# A nanobody against a helical face of a DUF4364 protein

A nonpolar patch on a protein offers a binder surface to bury, but covering it also takes water away from the polar groups nearby. The target here, a DUF4364 domain-containing protein from a Lachnospiraceae bacterium, posed this problem on a mostly helical face, where phenylalanine, isoleucine and methionine lay alongside threonine, lysine and glutamate. All structures and binding effects described here were computed rather than measured.

Target sequence: MVNSKNRENITELDTLYKFMILYMLDRADQPITRAQIYDFMLSRDYTNYMNINRLINEMITTGFLVSHTKRNYAQRSHLELTDQGREILSMFPEKISPEIRKEITDYLIEKEYDLKNMVTIQSNYYNNVAGDYIAELSARENKNELMTIRVSLPSAESAQSVCLSWEKNNQEIYKLLMQKLLS

Starting nanobody (VHH): QVQLQESGGGLVQPGGSLRLSCAASGFTFRRYVVGWFRQAPGKEREFVAASLPAFGLTNYADSVKGRFTISTDNAKNTVYLQMNSLNSGDTAVYYCAASKKPRAILSGFRDMQYWGQGTQVTVSS

Predicted structure:
Amino acid sequence: MVNSKNRENITELDTLYKFMILYMLDRADQPITRAQIYDFMLSRDYTNYMNINRLINEMITTGFLVSHTKRNYAQRSHLELTDQGREILSMFPEKISPEIRKEITDYLIEKEYDLKNMVTIQSNYYNNVAGDYIAELSARENKNELMTIRVSLPSAESAQSVCLSWEKNNQEIYKLLMQKLLS
Amino acid sequence: QVQLQESGGGLVQPGGSLRLSCAASGFTFRRYVVGWFRQAPGKEREFVAASLPAFGLTNYADSVKGRFTISTDNAKNTVYLQMNSLNSGDTAVYYCAASKKPRAILSGFRDMQYWGQGTQVTVSS
């Protein structure tokens, strides 16, 4: 008659862990092994080996993950998202807190994975032949250039200020430019 | 060859309860969004509830939240709708539906790929 709070919490935790596994696979630039998922989840005391294995197998049999054996990885099986896995992950961004997302990306960086859609923000300025200053502001997604802005400025001080503003405001500047250019 | 068959409809007094069942054949519904819609005479078919069992996700229409519960039994390949505190506004033909598209969990009538034939629920004193 009375529903246990623990049953509901266990179900909610299983849902969270499935989304965390989807997120790990989405953020990495290459397939991830089961062992790497185990290492992350166990080292942070999220759950146990048997539960992780069950959740991964459920996501494979329900069509949200696929498992491959790759020759270059000593025939170890690797996991990848399916299109359905990417879709469900994108529909429910709130299921993973920002803190957990950071834990996952920090782990992937520690293990030397390249992150997909990792935006790198850079700025620099230099004096040109004519005596003006050129500020060069860039954003890259992984190794792909998203945007480079070169603007001529009359002083080193203004060039420096523009570079600092780019570092603070790059996302909003990008949104505004795309809004105006694609309108 | 996918088939959905509803059962459990009938006549019930206001405040009463019914449990609808939907048995699936030709596929295992654990890969699917499964849901319930209803259509009252002269009205358009409306969303009632949906579930994505693989992720333990559910969605309910505001008009049935707290009164209706969707659940599944994987061993029987069956989805249920427990309907409590029924009122005359719940009188309708109830349809089971399924879709492989995860977005169907968001009350997506257009995203549903398979439909049952319906079962009548009548609430009257």

Numbering runs sequentially along each chain and follows no antibody scheme. In the starting model, the binder's CDR1 met target Thr61 and Thr62. In CDR2, Phe55 lay among target Lys18, Phe19, Leu22, Phe64 and Ile88, while CDR3 followed the target from Gln84 to Phe92. This nanobody served as the first working design.

## 1. R30P+Y32R+G108L

When R30P+Y32R+G108L was applied, contact with the target was predicted to weaken greatly. Of the three binder residues replaced, only Arg30 had made steady contacts, hydrogen-bonding to target Thr61 and resting on Thr62. No reliable pose emerged, so the loss of these contacts could not be separated from effects on loop shape.

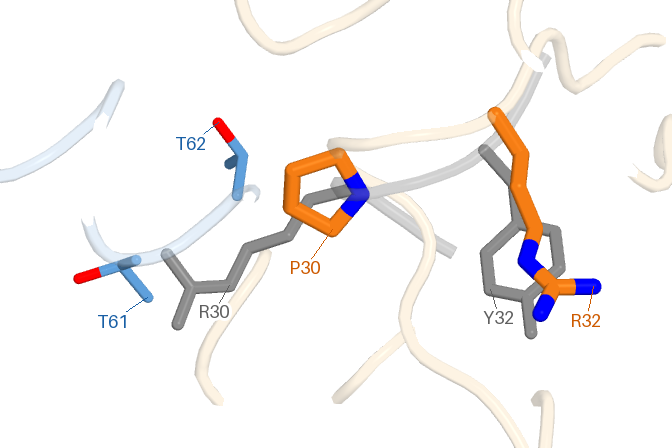
R30P and Y32R are shown with old side chains in gray, new ones in orange and target Thr61 and Thr62 in blue. In every panel, a dashed line is a polar contact in that particular model; the text goes by what most predictions agree on, which may be fewer bonds.

## 2. R31M+L52Y+K100R+R103Y

Adding R31M+L52Y+K100R+R103Y made predicted binding much weaker. Binder Leu52 had fitted against target Phe64 and Ile88, and binder Arg103 had formed a salt bridge with target Glu87. The mutant could not be placed with confidence, leaving crowding at position 52 and loss of the charge pair as untested explanations.

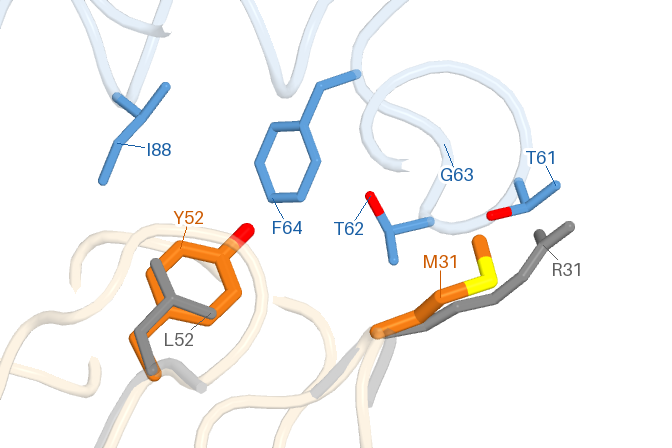
L52Y and R31M are overlaid on the earlier pose near target Thr62, Phe64 and Ile88.

## 3. R30Y+L57F+L106G

With R30Y+L57F+L106G, the binder's modelled hold loosened sharply. Its Leu57 and Leu106 had covered target Phe92 and Met91, respectively. Glycine offers no side chain for such packing, which may have contributed, although the new complex was too uncertain to tell.

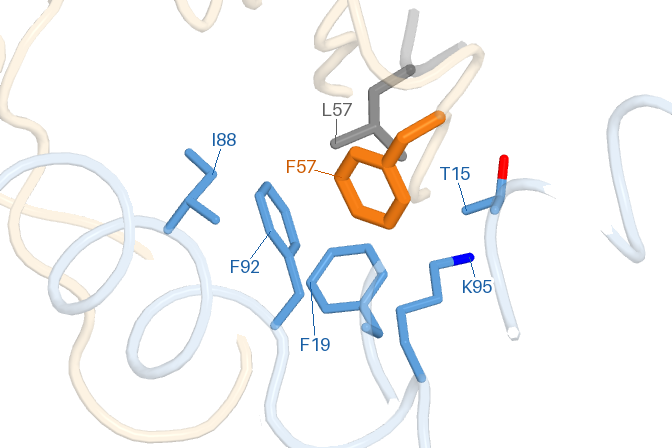
L57F appears with target Phe19, Ile88 and Phe92.

## 4. R30V+R31S+G56P

When R30V+R31S+G56P was introduced, predicted binding held about steady. The smaller CDR1 residues still touched target Thr62, but the hydrogen bond to Thr61 disappeared. In CDR2, Pro56 met target Thr11 and made a backbone hydrogen bond to Thr15. Either the arginines contributed little or new contacts offset their loss. The starting sequence remained the working design.

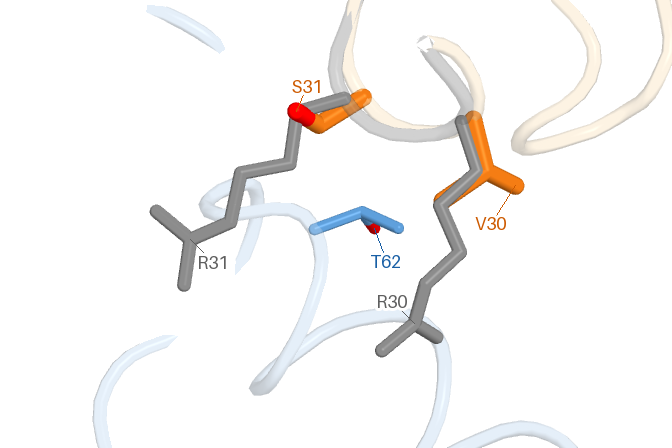
R31S and R30V are shown at target Thr62, with the old binder overlaid on the new pose.

## 5. L52Q+L57P+L106F

In the L52Q+L57P+L106F mutant, predicted recognition was far poorer than in the working design. All three binder leucines had lain against nonpolar target residues. No dependable pose was found, but burying a polar amide or constraining CDR2 with proline at position 57 could have been costly.

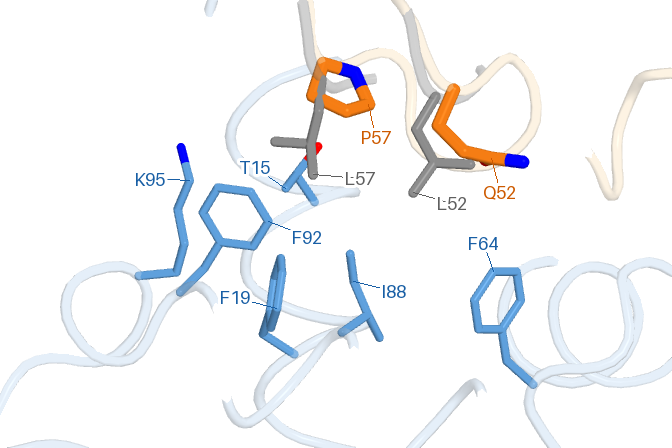
L57P and L52Q are overlaid on the earlier pose near target Phe19, Phe64, Ile88 and Phe92.

## 6. R30Y+L52G+F55L+R103F

Where R30Y+L52G+F55L+R103F was made, computed affinity fell. The binder adopted a different pose, with Gly52 making no steady contact and the Leu55 backbone bonding to target Glu87. Binder Phe103 took over most of the former partners of Phe55, including target Phe19, Phe64 and Ile88. This exchange suggested that the patch favored an aromatic ring.

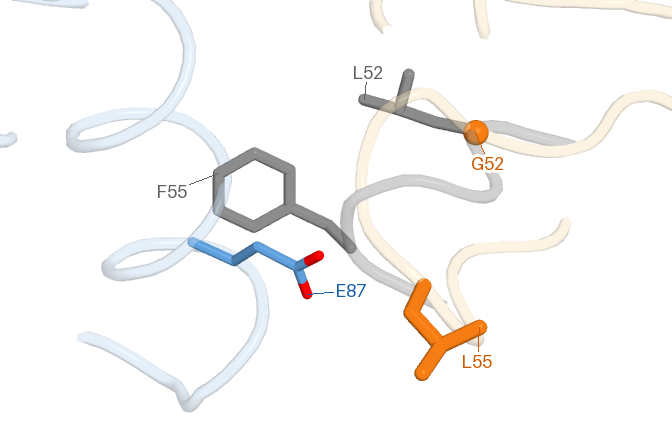
F55L and L52G are shown with target Glu87, the old binder overlaid on the new pose.

## 7. R31Y+F55W+G56A+I105V

On applying R31Y+F55W+G56A+I105V, contact with the target was expected to weaken markedly. Binder Trp55 kept the partners of phenylalanine and also reached target Met59, while binder Tyr31 reached target Glu58. However, the binder's Leu52, Ala54 and residue 105 lost their packing against target Ile88, Thr62 and Phe92, respectively. The larger ring may have been accommodated at its neighbors' expense.

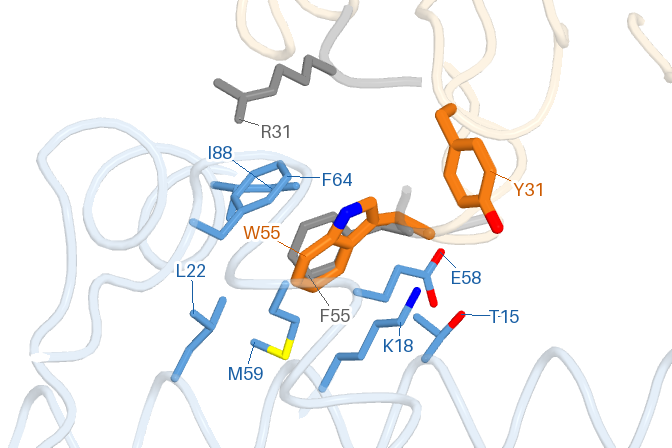
F55W and R31Y appear with target Lys18, Glu58, Met59, Phe64 and Ile88.

## 8. L52I+L106Y+S107G

Adding L52I+L106Y+S107G made predicted binding tighter. Binder Tyr106 preserved leucine's packing against target Met91 and added a hydrogen bond to that residue's backbone. Binder Ile52 retained target Ile88 but not Phe64, and position 107 still made no steady contact. The new hydrogen bond was a plausible, though not isolated, source of the gain. This mutant became the working design.

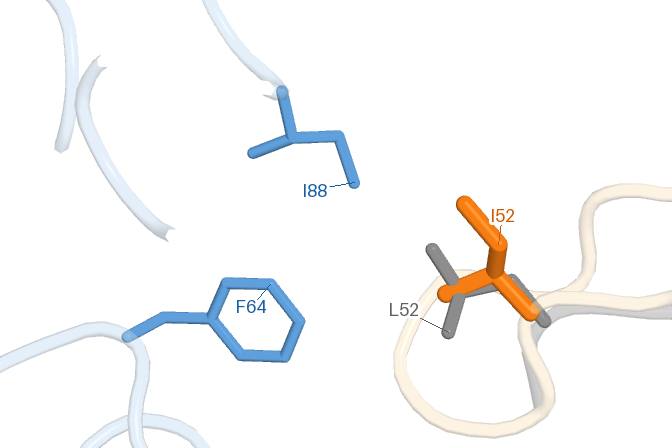
L52I is shown beside target Phe64 and Ile88.

## 9. R31K+I52F+F55L+Y106F

With R31K+I52F+F55L+Y106F, the predicted hold on the target loosened greatly. Binder Leu55 still touched target Phe64 and Ile88 but no longer packed against Lys18, Phe19, Leu22 or Met59. Binder Lys31 and Phe106 lacked their predecessors' hydrogen bonds to the target backbone at Thr61 and Met91. Extra packing by Phe52 and Phe106 apparently could not compensate.

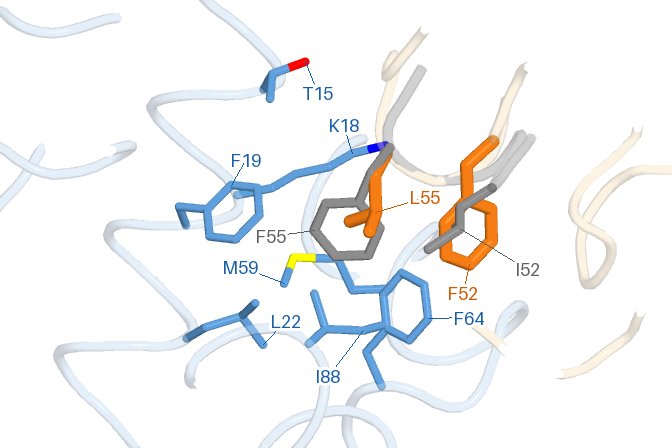
F55L and I52F appear among target Lys18, Phe19, Leu22, Met59, Phe64 and Ile88.

## 10. R31P+I52L+F55P+Y106L

When R31P+I52L+F55P+Y106L entered the working design, modelled binding declined steeply. Two mutations merely restored starting leucines, so suspicion fell on the prolines, although no trustworthy pose was available. At binder position 55, proline removed both the ring and the amide hydrogen of a residue whose backbone had bonded to target Thr15.

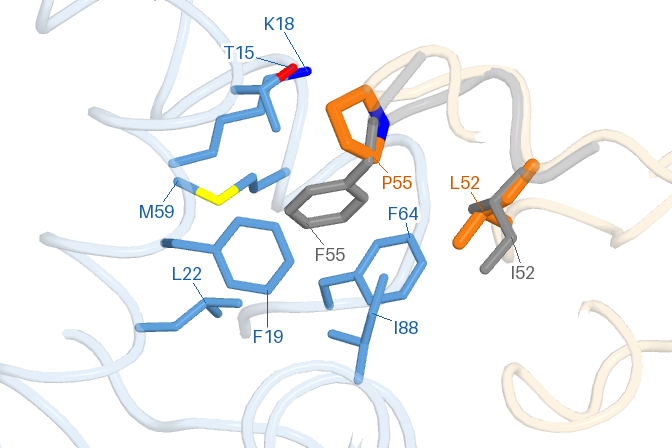
F55P and I52L are overlaid on the earlier pose near target Thr15, Phe19, Phe64 and Ile88.

## 11. F55Y+L57M+K100R+Y106F

In the F55Y+L57M+K100R+Y106F mutant, computed recognition was much poorer. Its placement was uncertain, but the earlier contacts suggested two penalties. A hydroxyl was added at binder position 55, in largely nonpolar surroundings, and one was removed at position 106, where tyrosine had bonded to the backbone of target Met91.

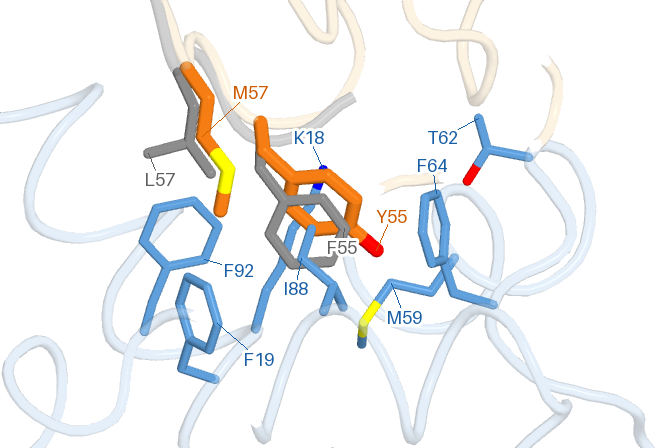
F55Y and L57M are overlaid on the earlier pose near target Phe19, Met59, Phe64 and Phe92.

## 12. Y32A+K100Y+I105F+F109P

Where Y32A+K100Y+I105F+F109P was made, predicted affinity climbed. In CDR3, Ile105 had only grazed target Met91 and Phe92, whereas Phe105 settled against the latter, perhaps helped by its broader aromatic surface. Binder Tyr100 kept the backbone hydrogen bond to target Gln84. Positions 32 and 109 made no steady contact but could have acted through loop shape. All four mutations were carried forward.

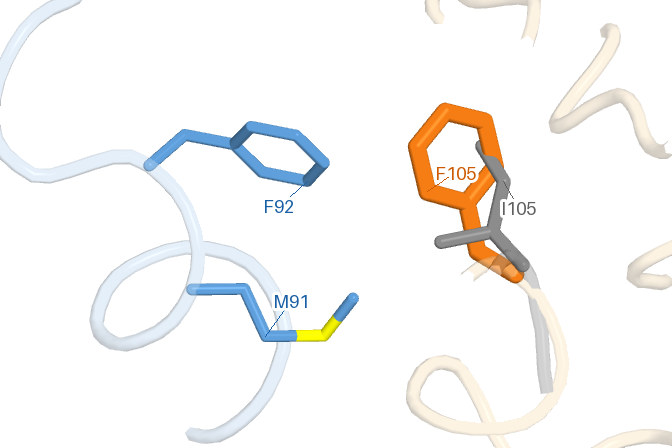
I105F is shown beside target Met91 and Phe92.

## 13. Y100I+R103L+F105Q

When Y100I+R103L+F105Q was applied, contact was predicted to weaken severely. Binder Leu103 kept a backbone hydrogen bond to target Glu87 but could not form arginine's salt bridge, and binder Gln105 gave up the packing against target Phe92. The unchanged Tyr106 also lost its hydrogen bond to target Met91, suggesting a disturbance that spread along CDR3.

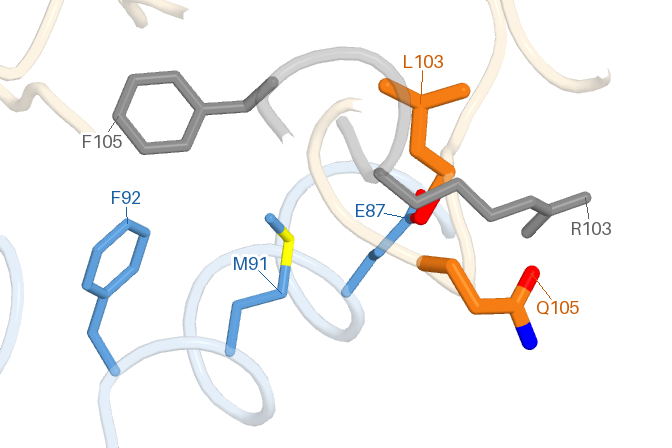
R103L and F105Q appear with target Glu87, Met91 and Phe92.

## 14. R30S+V33A+G56D+G108N

Adding R30S+V33A+G56D+G108N tightened computed binding. Binder Asp56 rested against target Thr11, which glycine had only brushed. Binder position 30 lost its hydrogen bond to target Thr61, while neighboring Arg31 gained one to that threonine's backbone. Ala33 and Asn108 made no steady target contact, and binder Tyr100 lost its bond to target Gln84. These exchanges did not clearly explain the gain. The mutant became the working design.

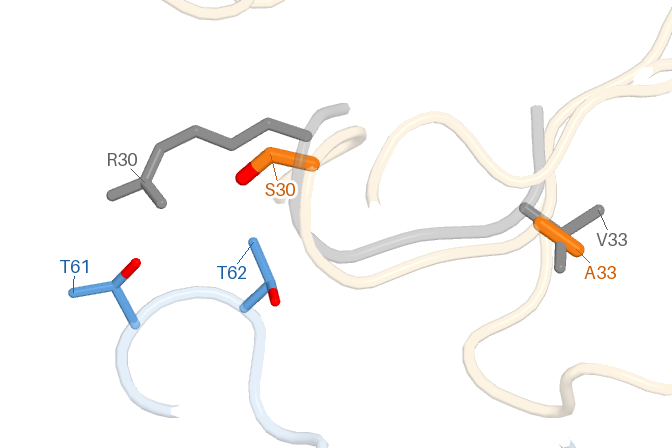
R30S and V33A are shown with target Thr61 and Thr62.

## 15. F55L+L57Y+R103N+F105T

With F55L+L57Y+R103N+F105T, the modelled hold became far looser. The binder had used Phe55 to cover the patch around target Phe19 and Phe64, and Phe105 to cover target Met91 and Phe92. Removing both rings probably sacrificed much nonpolar packing, though no convincing pose remained to show it.

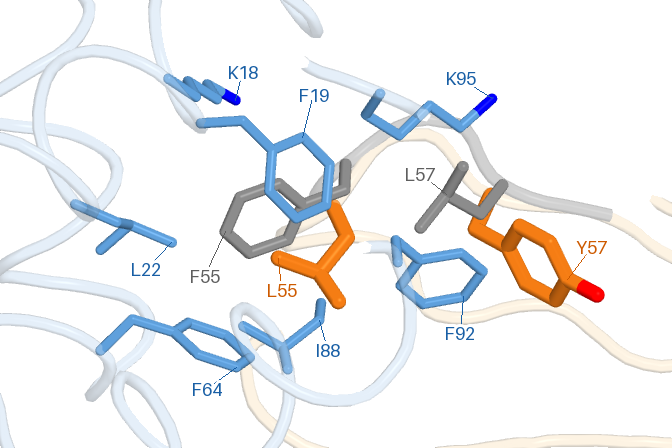
F55L and L57Y are overlaid on the earlier pose near target Phe19, Phe64, Ile88 and Phe92.

## 16. T28S+F29V+N108D+R110S

When T28S+F29V+N108D+R110S was introduced, predicted binding stayed about level. None of these CDR1 and CDR3 positions steadily touched the target before or after, which may explain their tolerance of changes in size and charge. The mutations were not retained.

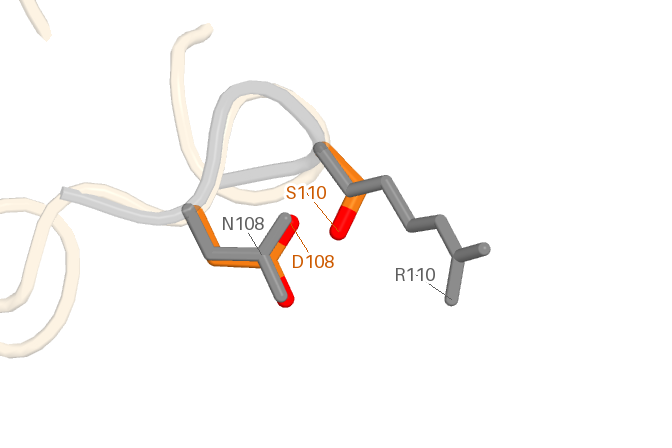
R110S and N108D are shown with no target residue close enough to draw.

## 17. S30T+R31P+I52R+Y106V

In the S30T+R31P+I52R+Y106V mutant, recognition was predicted to be far poorer. Binder Arg31 and Tyr106 had both hydrogen-bonded to the target backbone, and Ile52 had lain against target Ile88. Losing those bonds and bringing a charge to a nonpolar contact were likely liabilities, but the mutant's pose was unresolved.

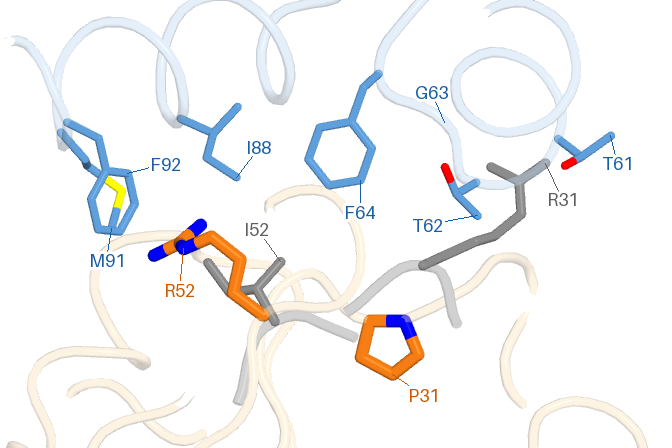
I52R and R31P are overlaid on the earlier pose near target Thr61, Thr62, Phe64 and Ile88.

## 18. I52W+A54Q+P102Y+Y106F

Where I52W+A54Q+P102Y+Y106F was made, expected affinity dropped sharply. Binder Ala54 had nestled against target Thr62 and Phe64, and binder Pro102 against target Gln84, Glu87, Ile88 and Met91. Enlarging both, along with Ile52, may have overfilled the interface, although no reliable structure confirmed this.

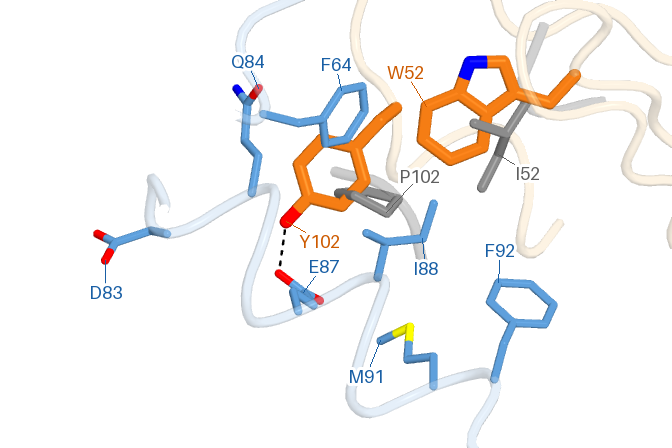
P102Y and I52W appear with target Phe64, Gln84, Glu87, Ile88 and Met91.

## The resulting design and the preferences of the site

Mutant 14 was the best design overall, with predicted binding far better than at the start. It combined L52I+L106Y+S107G, Y32A+K100Y+I105F+F109P and R30S+V33A+G56D+G108N.

Final sequence: QVQLQESGGGLVQPGGSLRLSCAASGFTFSRAAVGWFRQAPGKEREFVAASIPAFDLTNYADSVKGRFTISTDNAKNTVYLQMNSLNSGDTAVYYCAASYKPRAFYGNPRDMQYWGQGTQVTVSS

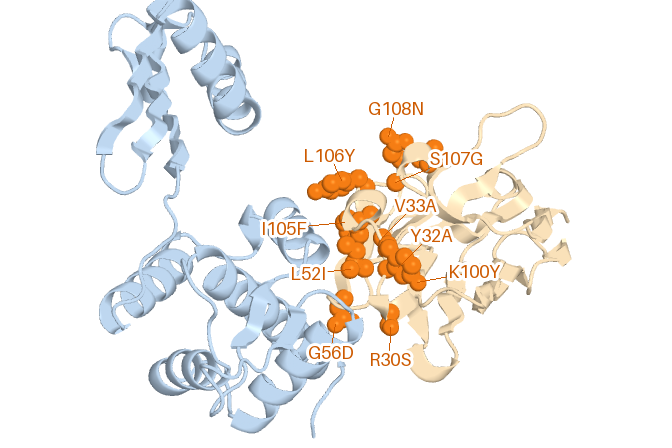
The final complex shows the target in pale blue, the binder in pale orange and side chains that differ from the start as orange spheres.

Because mutations always came in groups, preferences at single positions remained inferences. In CDR2, the predictions favored phenylalanine at 55 against the patch around target Phe19, Leu22, Met59, Phe64 and Ile88, supported by a small Ala54 and aliphatic Ile52 and Leu57. In CDR3, they favored a compact Pro102, an aromatic Phe105 against target Met91 and Phe92, and a Tyr106 able both to pack against Met91 and to bond to its backbone. Every mutant that replaced binder Arg103 fared worse, although in the final model it held target Glu87 only through a backbone hydrogen bond.

The periphery allowed more freedom. Binder Arg31 and Asp56 made contacts in the final model, yet positions 30, 31 and 56 all accepted quite different residues. The predictions argued against replacing Phe55, even with another aromatic residue, placing bulky or polar groups at 52, enlarging 54 and 102, putting small or polar residues at 105, or removing the hydroxyl of Tyr106.